# Editing a nanobody against PTS fructose transporter subunit IIB

The starting design is a nanobody (VHH) that rests all three CDR loops on subunit IIB of a PTS fructose transporter from Bacillaceae. Every structure and every effect on binding described here is computed, not measured.

Target sequence, possibly a single domain of the protein: MKQFKVLSICGSGTVTSTMVAEKVKEEMALRGISLTTNTGKPTEALSLAQTGQYDVVVHTSPLPEGDYGIPRISSISCLTGIGEEEFFDEVEETLKSLS

Starting nanobody: QVQLQESGGGLVQAGGSLRLSCAASGRTLALLIMGWFRQAPGKEREFVATIRIKKGKTYYTDSVKGRFTISRDNAKNTVYLQMNSLKPDDTAVYYCAADTYVSPYYYRESGYYYWGQGTQVTVSS

Backbone model:
């Protein structure tokens, strides 16, 4: 199975971005999807996406517009607790479509 | 980088039908939303319809509901706009738009980063 690479972007500090990354990694593992995560800041998001190292960006903050070349999915649900299942469903669908 | 190419425009009599196509090329697997806008002479570009590529959910502006249908063929990276019961007021250049993010403002131009060059649709009375 392919191991996906997910970039987690959060503007509110290292603890928040790591928590979101861990939640995504753990939930996808429960759904049979292996992934690794890295974290970054909104100002780095476009340049990091353009490196070709990541399959998906998940983000709790607004991102600069640009040619990301990979899907971007809001992960604000991981902070609010509202709609988390729908968020994880969207991540799963998106990753499976990248085969 | 994604390129969008519209086709299928032309001249049609009022009451007729046309099917527009938008073929995407490049990094198309990253696309999450694709849709159609139109611009009549002397008017601003306006939202027509959009579809969430992965989920298939569709949205339409009120003036085309029941007459236009947006659909997708993910194997061909193509989105279609079936336009039935066409009226002279539908005359416009139709533009395909797409993005790697589903914005809350999917009904506005600012919700889309990639744009096609447009295809002319003319509905004669």
């Amino acid at each position: 199975m392919k191991q996906f690479k997910v970039l987690s972007i959060c503007g509110s500090g290292t603890v928040t971005s790591t928590m979101v990354a861990e939640k995504v990694k753990e939930e996808m593992a429960l759904r049979g999807i292996s992934l690794t995560t890295n974290t970054g800041k909104p100002t780095e998001a476009l340049s990091l996406a353009q490196t070709g190292q990541y399959d998906v960006v998940v983000h709790t903050s607004p991102l600069p517009e640009g040619d990301y070349g990979i899907p971007r999915i809001s992960s604000i649900s991981c902070l609010t607790g509202i709609g988390e299942e729908e968020f994880f469903d969207e991540v799963e669908e998106t990753l499976k479509s990248l085969s | 980088q994604v390129q969008l190419q519209e086709s299928g425009g032309g001249l049609v009599q009022a009451g007729g039908s046309l099917r527009l196509s938008c073929a995407a090329s490049g990094r198309t697997l990253a696309l999450l939303i694709m849709g159609w806008f139109r611009q009549a002479p002397g008017k601003e570009r306006e939202f027509v319809a959009t579809i969430r590529i992965k989920k298939g959910k569709t949205y339409y502006t009120d003036s085309v509901k029941g007459r236009f249908t947006i659909s997708r063929d993910n194997a061909k990276n193509t989105v279609y706009l079936q336009m039935n019961s066409l009226k002279p007021d539908d005359t416009a250049v139709y533009y395909c738009a797409a993005d790697t993010y589903v914005s809350p403002y999917y009904y506005r131009e600012s919700g889309y980063y990639y744009w096609g060059q447009g295809t002319q649709v003319t509905v004669s009375s």

Numbering runs sequentially along each chain and follows no antibody scheme. The nanobody's CDR3 gathers around target R72, on a strand: D99 forms a salt bridge with it, T100 hydrogen-bonds to it, and Y101 lies against it and target H59. Further along CDR3, Y113 and Y114 meet a target loop at D67, as does framework residue Q1.

In CDR1, R27, A30 and L32 follow that target loop from G69 to P71. In CDR2, R52 and K55 meet target E90, while K54 reaches target S97 on a helix. This design is the first reference, the running best on which each round's edits are made.

## Round 1: T100W and Y113Q

With T100W and Y113Q installed, the nanobody is predicted to be a far inferior binder. In the reference, T100 fits against target I70 and pairs backbone to backbone with target R72, while Y113 covers target G66 and D67. The variant cannot be placed reliably, so its contacts are unknown. Tryptophan may be too bulky to allow the backbone pairing.

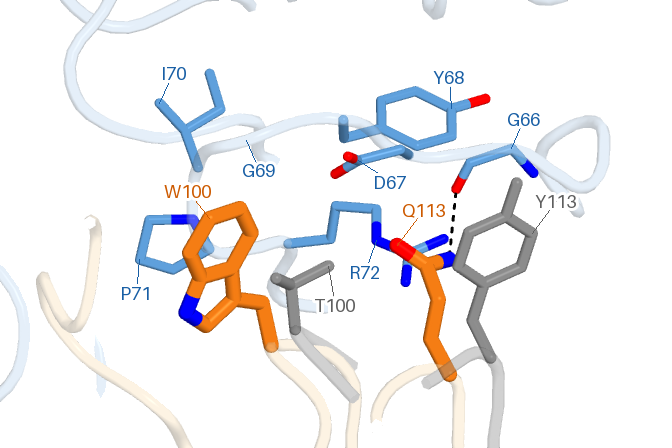
T100W and Y113Q beside target G66 to R72, with old side chains gray, new ones orange and target residues blue. Throughout, dashed lines are the polar contacts of just the one model drawn; some don't hold up in repeat predictions, and the text doesn't count them.

## Round 2: T100W and Y113N

If we introduce T100W with Y113N, we see much looser predicted binding. The shorter amide at 113 brings no rescue, and the binding geometry is again uncertain. Both rounds add tryptophan and also remove an aromatic ring from target G66 and D67, so either change could be responsible.

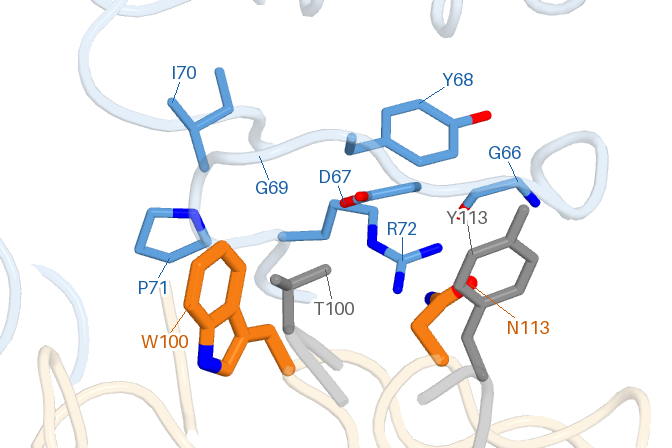
T100W and Y113N with target G66, D67, I70 and R72.

## Round 3: R27D and T100V

Once R27D and T100V are in the sequence, computed affinity is far lower. R27 donates a hydrogen bond to the backbone of target G69, which an aspartate side chain cannot do. Valine keeps threonine's shape but lacks its hydroxyl. No dependable complex emerges, so the loss of polar contacts is only an inferred cause.

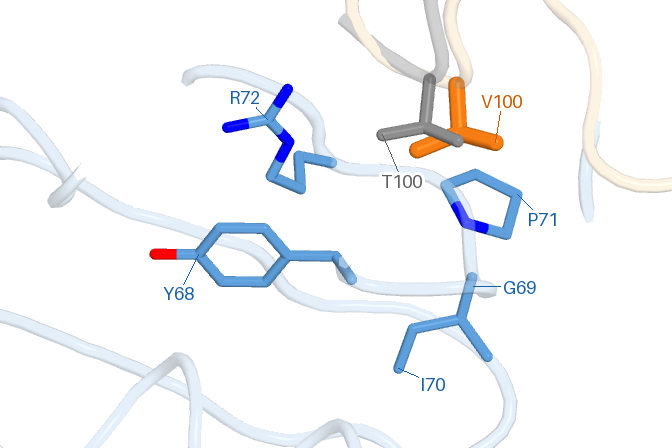
T100V alongside target Y68 to R72.

## Round 4: R52Y and D99N

With R52Y and D99N installed, the model gives a much poorer binder. Each edit removes the charge behind a salt bridge, R52 with target E90 and D99 with target R72. The variant has no trustworthy placement, and this round cannot tell which bridge matters more.

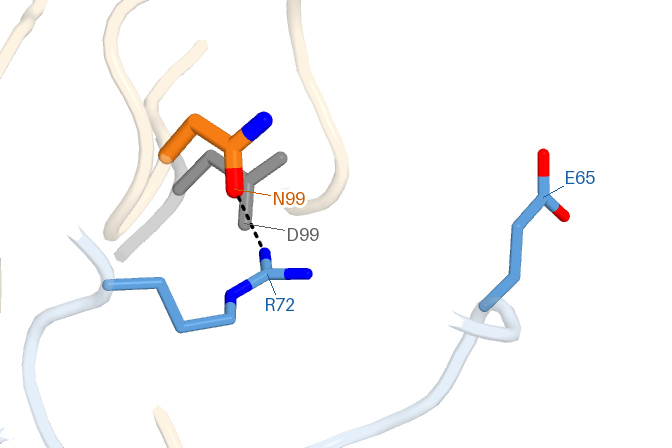
D99N with target E65 and R72.

## Round 5: D99E, Y113K and Y114H

Introducing D99E, Y113K and Y114H loosens predicted binding sharply. Glutamate keeps the charge facing target R72 but adds length. The other edits remove both tyrosines from target D67, including the hydrogen-bonding Y114. Lysine near an aspartate looks reasonable, yet the complex is unresolved, perhaps because this loop needs broad rings more than an opposite charge.

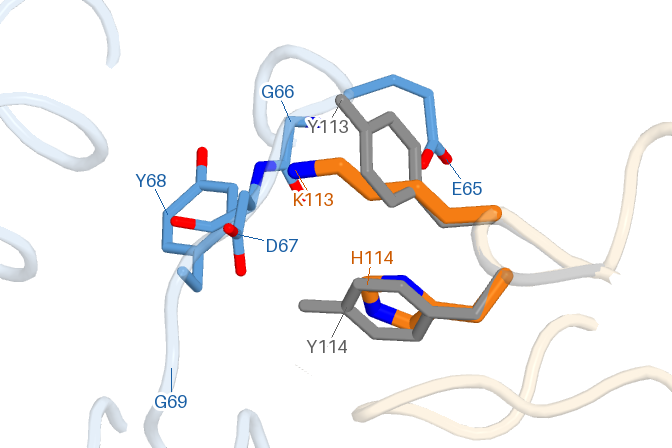
Y113K and Y114H, laid onto the earlier design's pose, beside target E65 to G69.

## Round 6: K54L and Y106L

Once K54L and Y106L are in the sequence, predicted affinity is far higher. Position 54 in CDR2 trades a hydrogen bond to target S97 for packing against target E93 and T94, and neighbouring K55 also gains contact with E93. Leucine plausibly suits the nonpolar parts of these helix side chains.

Position 106 in CDR3 has no lasting target contact before or after. That points toward K54L, although the pair is not separated. Both edits enter the reference.

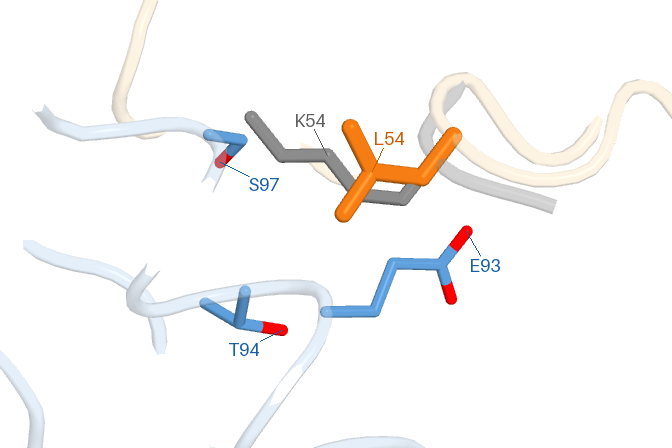
K54L with target E93, T94 and S97.

## Round 7: T100L and Y101D

With T100L and Y101D installed, the expected result is a far weaker binder. Leucine adds bulk and removes a hydroxyl where T100 meets target I70 and R72. Aspartate replaces the ring lying on target H59 and R72. An acid could suit that arginine, but with no reliable structure, crowding at 100 and short reach at 101 both remain possible explanations.

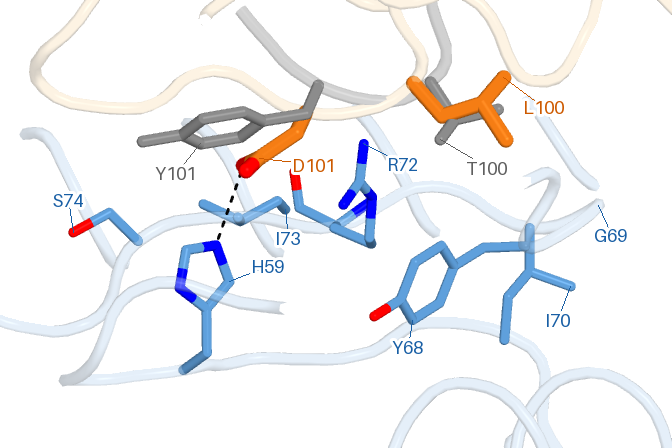
T100L and Y101D among target H59, I70, R72 and S74.

## Round 8: L54M and Y114R

If we introduce L54M and Y114R, modelled binding becomes much looser. Methionine is a more flexible partner than leucine for target E93 and T94. Arginine could pair with target D67, but it replaces a tyrosine that already supplies both packing and a hydrogen bond. The variant's position is too uncertain to show what either new residue does.

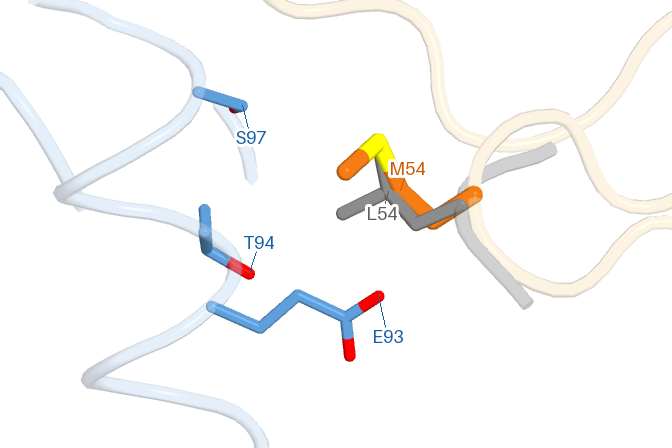
L54M beside target E93, T94 and S97.

## Round 9: L32K and L54W

Once L32K and L54W are in the sequence, computed affinity is about unchanged. K32 keeps leucine's contact with target P71 and adds a salt bridge to target E90 and a hydrogen bond to target T94. W54 lies on target D89, E90 and E93, where leucine covered E93 and T94. Binder K55 leaves E93 and pairs with target E86.

The added polar contacts bring no net gain, possibly because burying charged groups costs them their surrounding water. The reference stays.

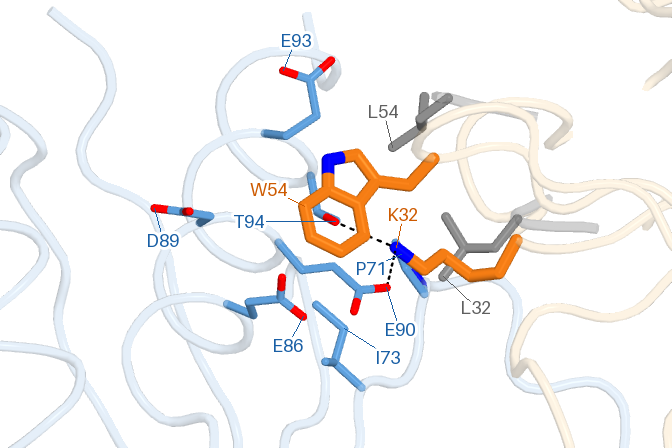
L54W and L32K with target P71, D89, E90, E93 and T94.

## Round 10: A30V, T100Q and Y114K

With A30V, T100Q and Y114K installed, the design is predicted to bind far worse. A30 sits against target G69 and I70, and T100 also touches I70, so two edits enlarge residues in what may be a tight space. The third again takes the tyrosine from target D67. No credible arrangement is available to separate these effects.

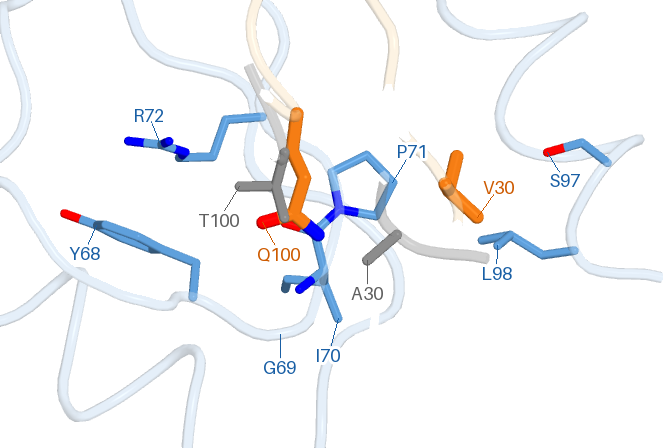
T100Q and A30V around target G69, I70, P71 and R72.

## Round 11: R27T and L54N

Introducing R27T and L54N gives much looser predicted binding. Threonine is probably too short to copy arginine's hydrogen bond to the backbone of target G69. Asparagine is close to leucine in size but offers target E93 and T94 a polar amide. Both readings rest on the old contacts, since the new interface is undetermined.

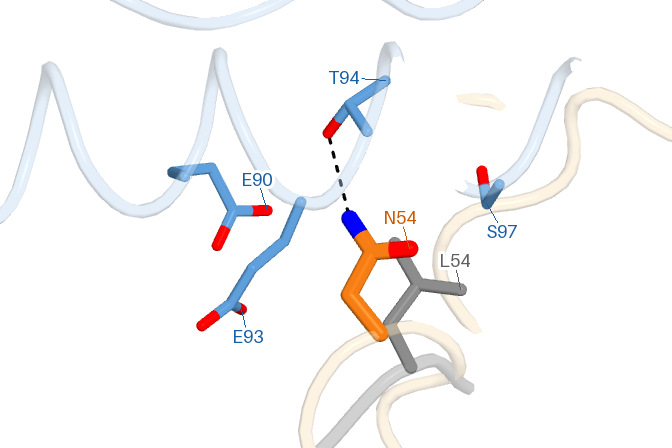
L54N near target E90, E93, T94 and S97.

## Round 12: A30F and L32S

Once A30F and L32S are in the sequence, expected affinity falls steeply. Phenylalanine puts a large ring where a methyl group meets target G69 and I70, while serine removes most of the nonpolar surface facing target P71. CDR1 may be overfilled at one position and underfilled at the other, though no reliable complex confirms it.

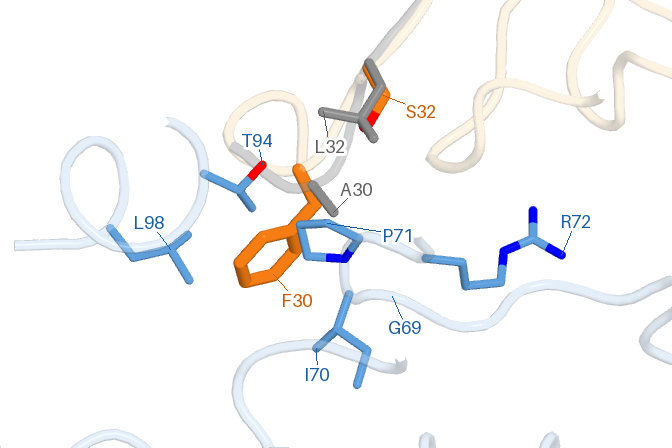
A30F and L32S with target G69, I70 and P71.

## Round 13: T100S and Y101E

With T100S and Y101E installed, the nanobody is predicted to be a superior binder. S100 gives up the packing against target I70 but keeps both the backbone pairing and the additional hydrogen bond with target R72. E101 still lies along R72, now forms a salt bridge with it, and hydrogen-bonds to target H59.

The arginine thus has acidic partners in both D99 and E101. Compared with round 7, this pair keeps a small hydroxyl residue at 100 and supplies a longer acid at 101, and either difference may matter. Both edits join the reference.

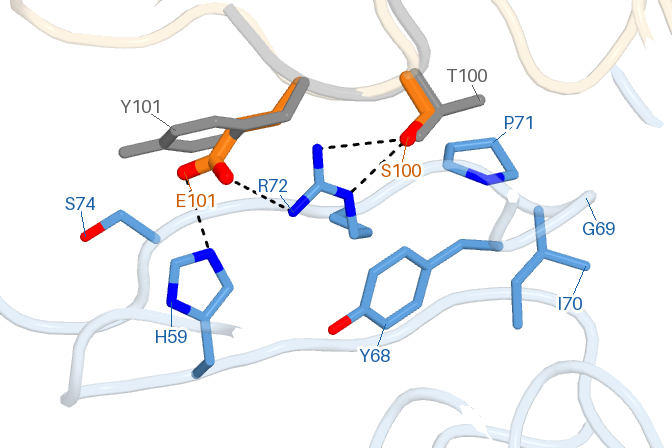
T100S and Y101E with target H59, I70 and R72.

## Round 14: L29S, R52E and P104K

If we introduce L29S, R52E and P104K, we see tighter computed binding. Position 29 in CDR1 only grazes target P71 and L98, and serine loses a faint touch on target S97. E52 gives up the salt bridge to target E90, and position 104 in CDR3 has no persistent contact in either form.

The contacts do not explain the gain, but they suggest that the R52 bridge is dispensable in this design. All three edits are carried forward.

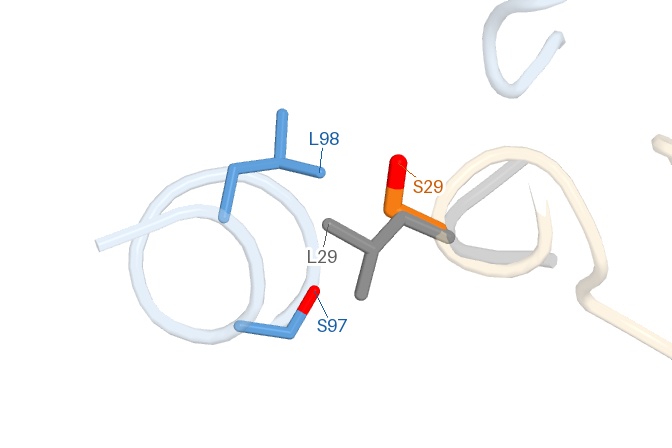
L29S near target S97 and L98.

## Round 15: A30S and L54F

Once A30S and L54F are in the sequence, predicted affinity is far lower. S30 keeps alanine's contacts with target G69 and I70. L54 by now spans target E93, T94 and S97, whereas F54 misses E93. Binder K55 gains packing and a salt bridge with target E90, evidently too little to compensate. A poorly fitting ring or a hydroxyl in a nonpolar spot could account for the loss.

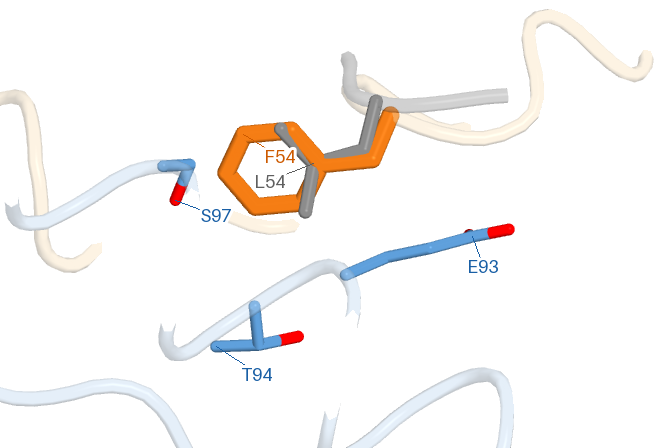
L54F with target E93, T94 and S97.

## Round 16: L32R and S110K

With L32R and S110K installed, the model gives a roughly equivalent binder. R32 holds the contact with target P71 and adds a hydrogen bond to target S97. In CDR3, K110 loses serine's marginal contact with target E65. As in round 9, a long basic side chain seems able to stand in for leucine at 32. The reference is unchanged.

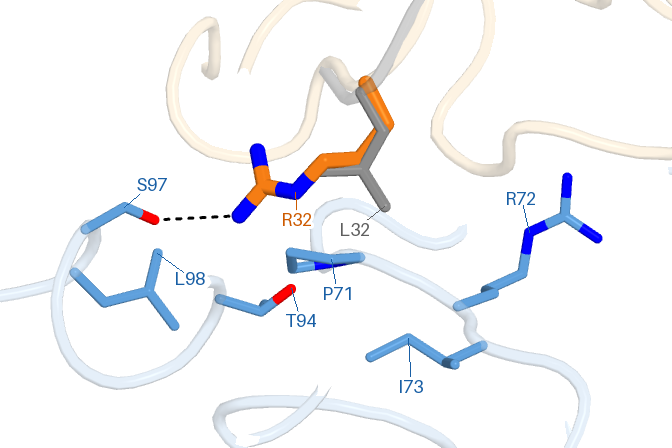
L32R beside target P71, T94 and S97.

## Round 17: L32I and D99Y

Introducing L32I and D99Y makes predicted binding much looser. I32 still touches target P71. Y99 replaces the salt bridge to target R72 with hydrogen bonds to R72 and the backbone of target G66, and binder K55 gains packing and a salt bridge with target E90. Losing the charge at 99 is the likeliest cause, though isoleucine's different branching may contribute.

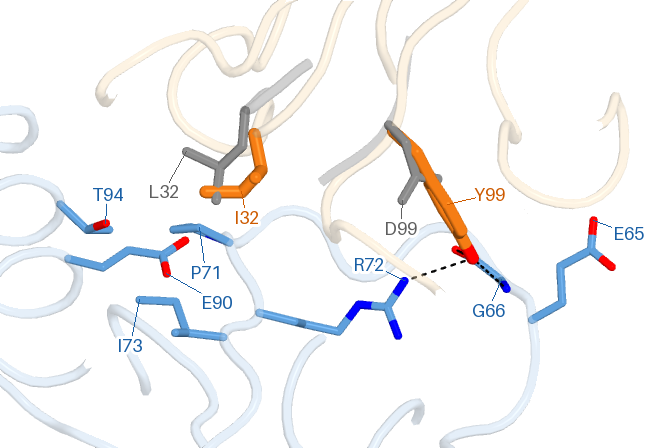
L32I and D99Y with target G66, P71 and R72.

## Round 18: L32V and L54F

Once L32V and L54F are in the sequence, computed affinity is much lower. V32 still meets target P71, and F54 meets target E93, T94 and S97 just as leucine does, so the contacts leave the drop unexplained. L54F also appears in round 15, which casts suspicion on it without isolating it.

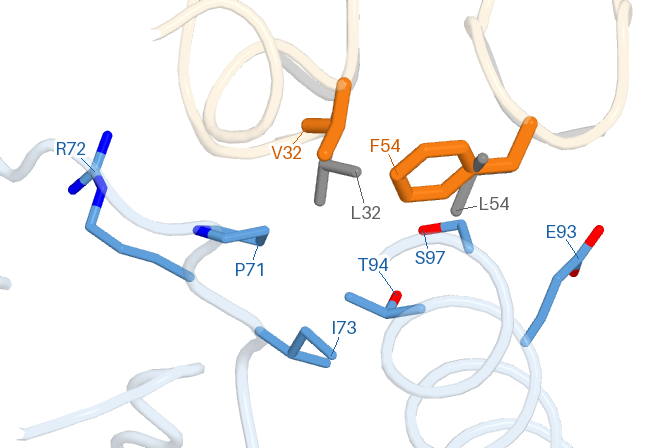
L54F and L32V with target P71, E93, T94 and S97.

## Round 19: L54Y and D99G

With L54Y and D99G installed, the nanobody is expected to be a far inferior binder. Tyrosine replaces the leucine on the target helix, while glycine removes a salt bridge to target R72 and may make CDR3 more flexible. The variant cannot be positioned with any certainty, so the cause stays open.

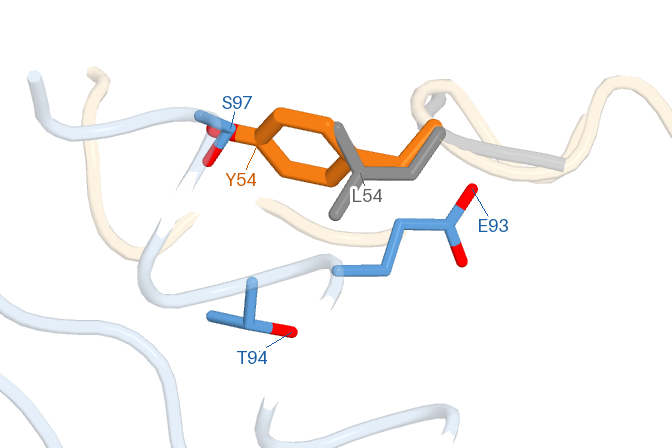
L54Y, laid onto the earlier design's pose, beside target E93, T94 and S97.

## The final design

The best design is the reference from round 14, carrying L29S, R52E, K54L, T100S, Y101E, P104K and Y106L. It is predicted to bind far better than the start, and its interface is modelled with confidence.

Final sequence: QVQLQESGGGLVQAGGSLRLSCAASGRTSALLIMGWFRQAPGKEREFVATIEILKGKTYYTDSVKGRFTISRDNAKNTVYLQMNSLKPDDTAVYYCAADSEVSKYLYRESGYYYWGQGTQVTVSS

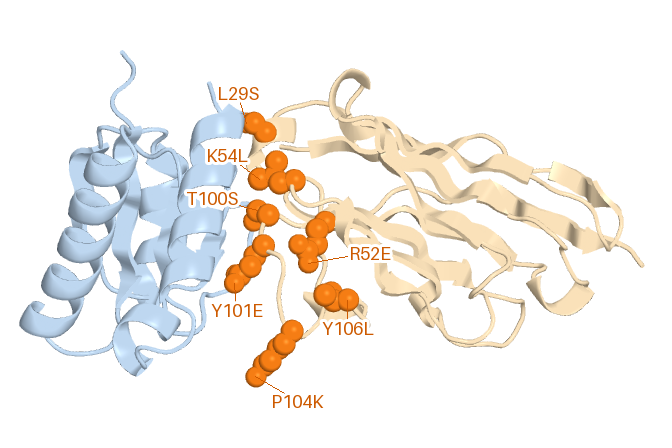
The whole final complex, with the target pale blue, the binder pale orange and side chains that differ from the start as orange spheres.

## What this target wants from a binder

The predictions favor a CDR3 built around target R72: aspartate at 99, a small hydroxyl residue at 100 with its backbone paired to the strand, and glutamate at 101, which also reaches target H59. On the target helix at E93, T94 and S97, they favor leucine at binder position 54.

Along the target loop, they favor keeping tyrosines at 113 and 114 against target D67, arginine at 27 for the backbone of target G69, and alanine at 30 beside target I70. Position 32 covers target P71 with leucine, and lysine or arginine appears tolerated.

The predictions argue against replacing D99, putting a larger or nonpolar residue at 100, enlarging A30, or trading the tyrosines on target D67 for amides or positive charges. At 54, no replacement for leucine comes with a gain, and only the tryptophan variant holds level. Extra hydrogen bonds and salt bridges do not by themselves signal better predicted binding. Because every round combines edits, these preferences for single positions remain inferences.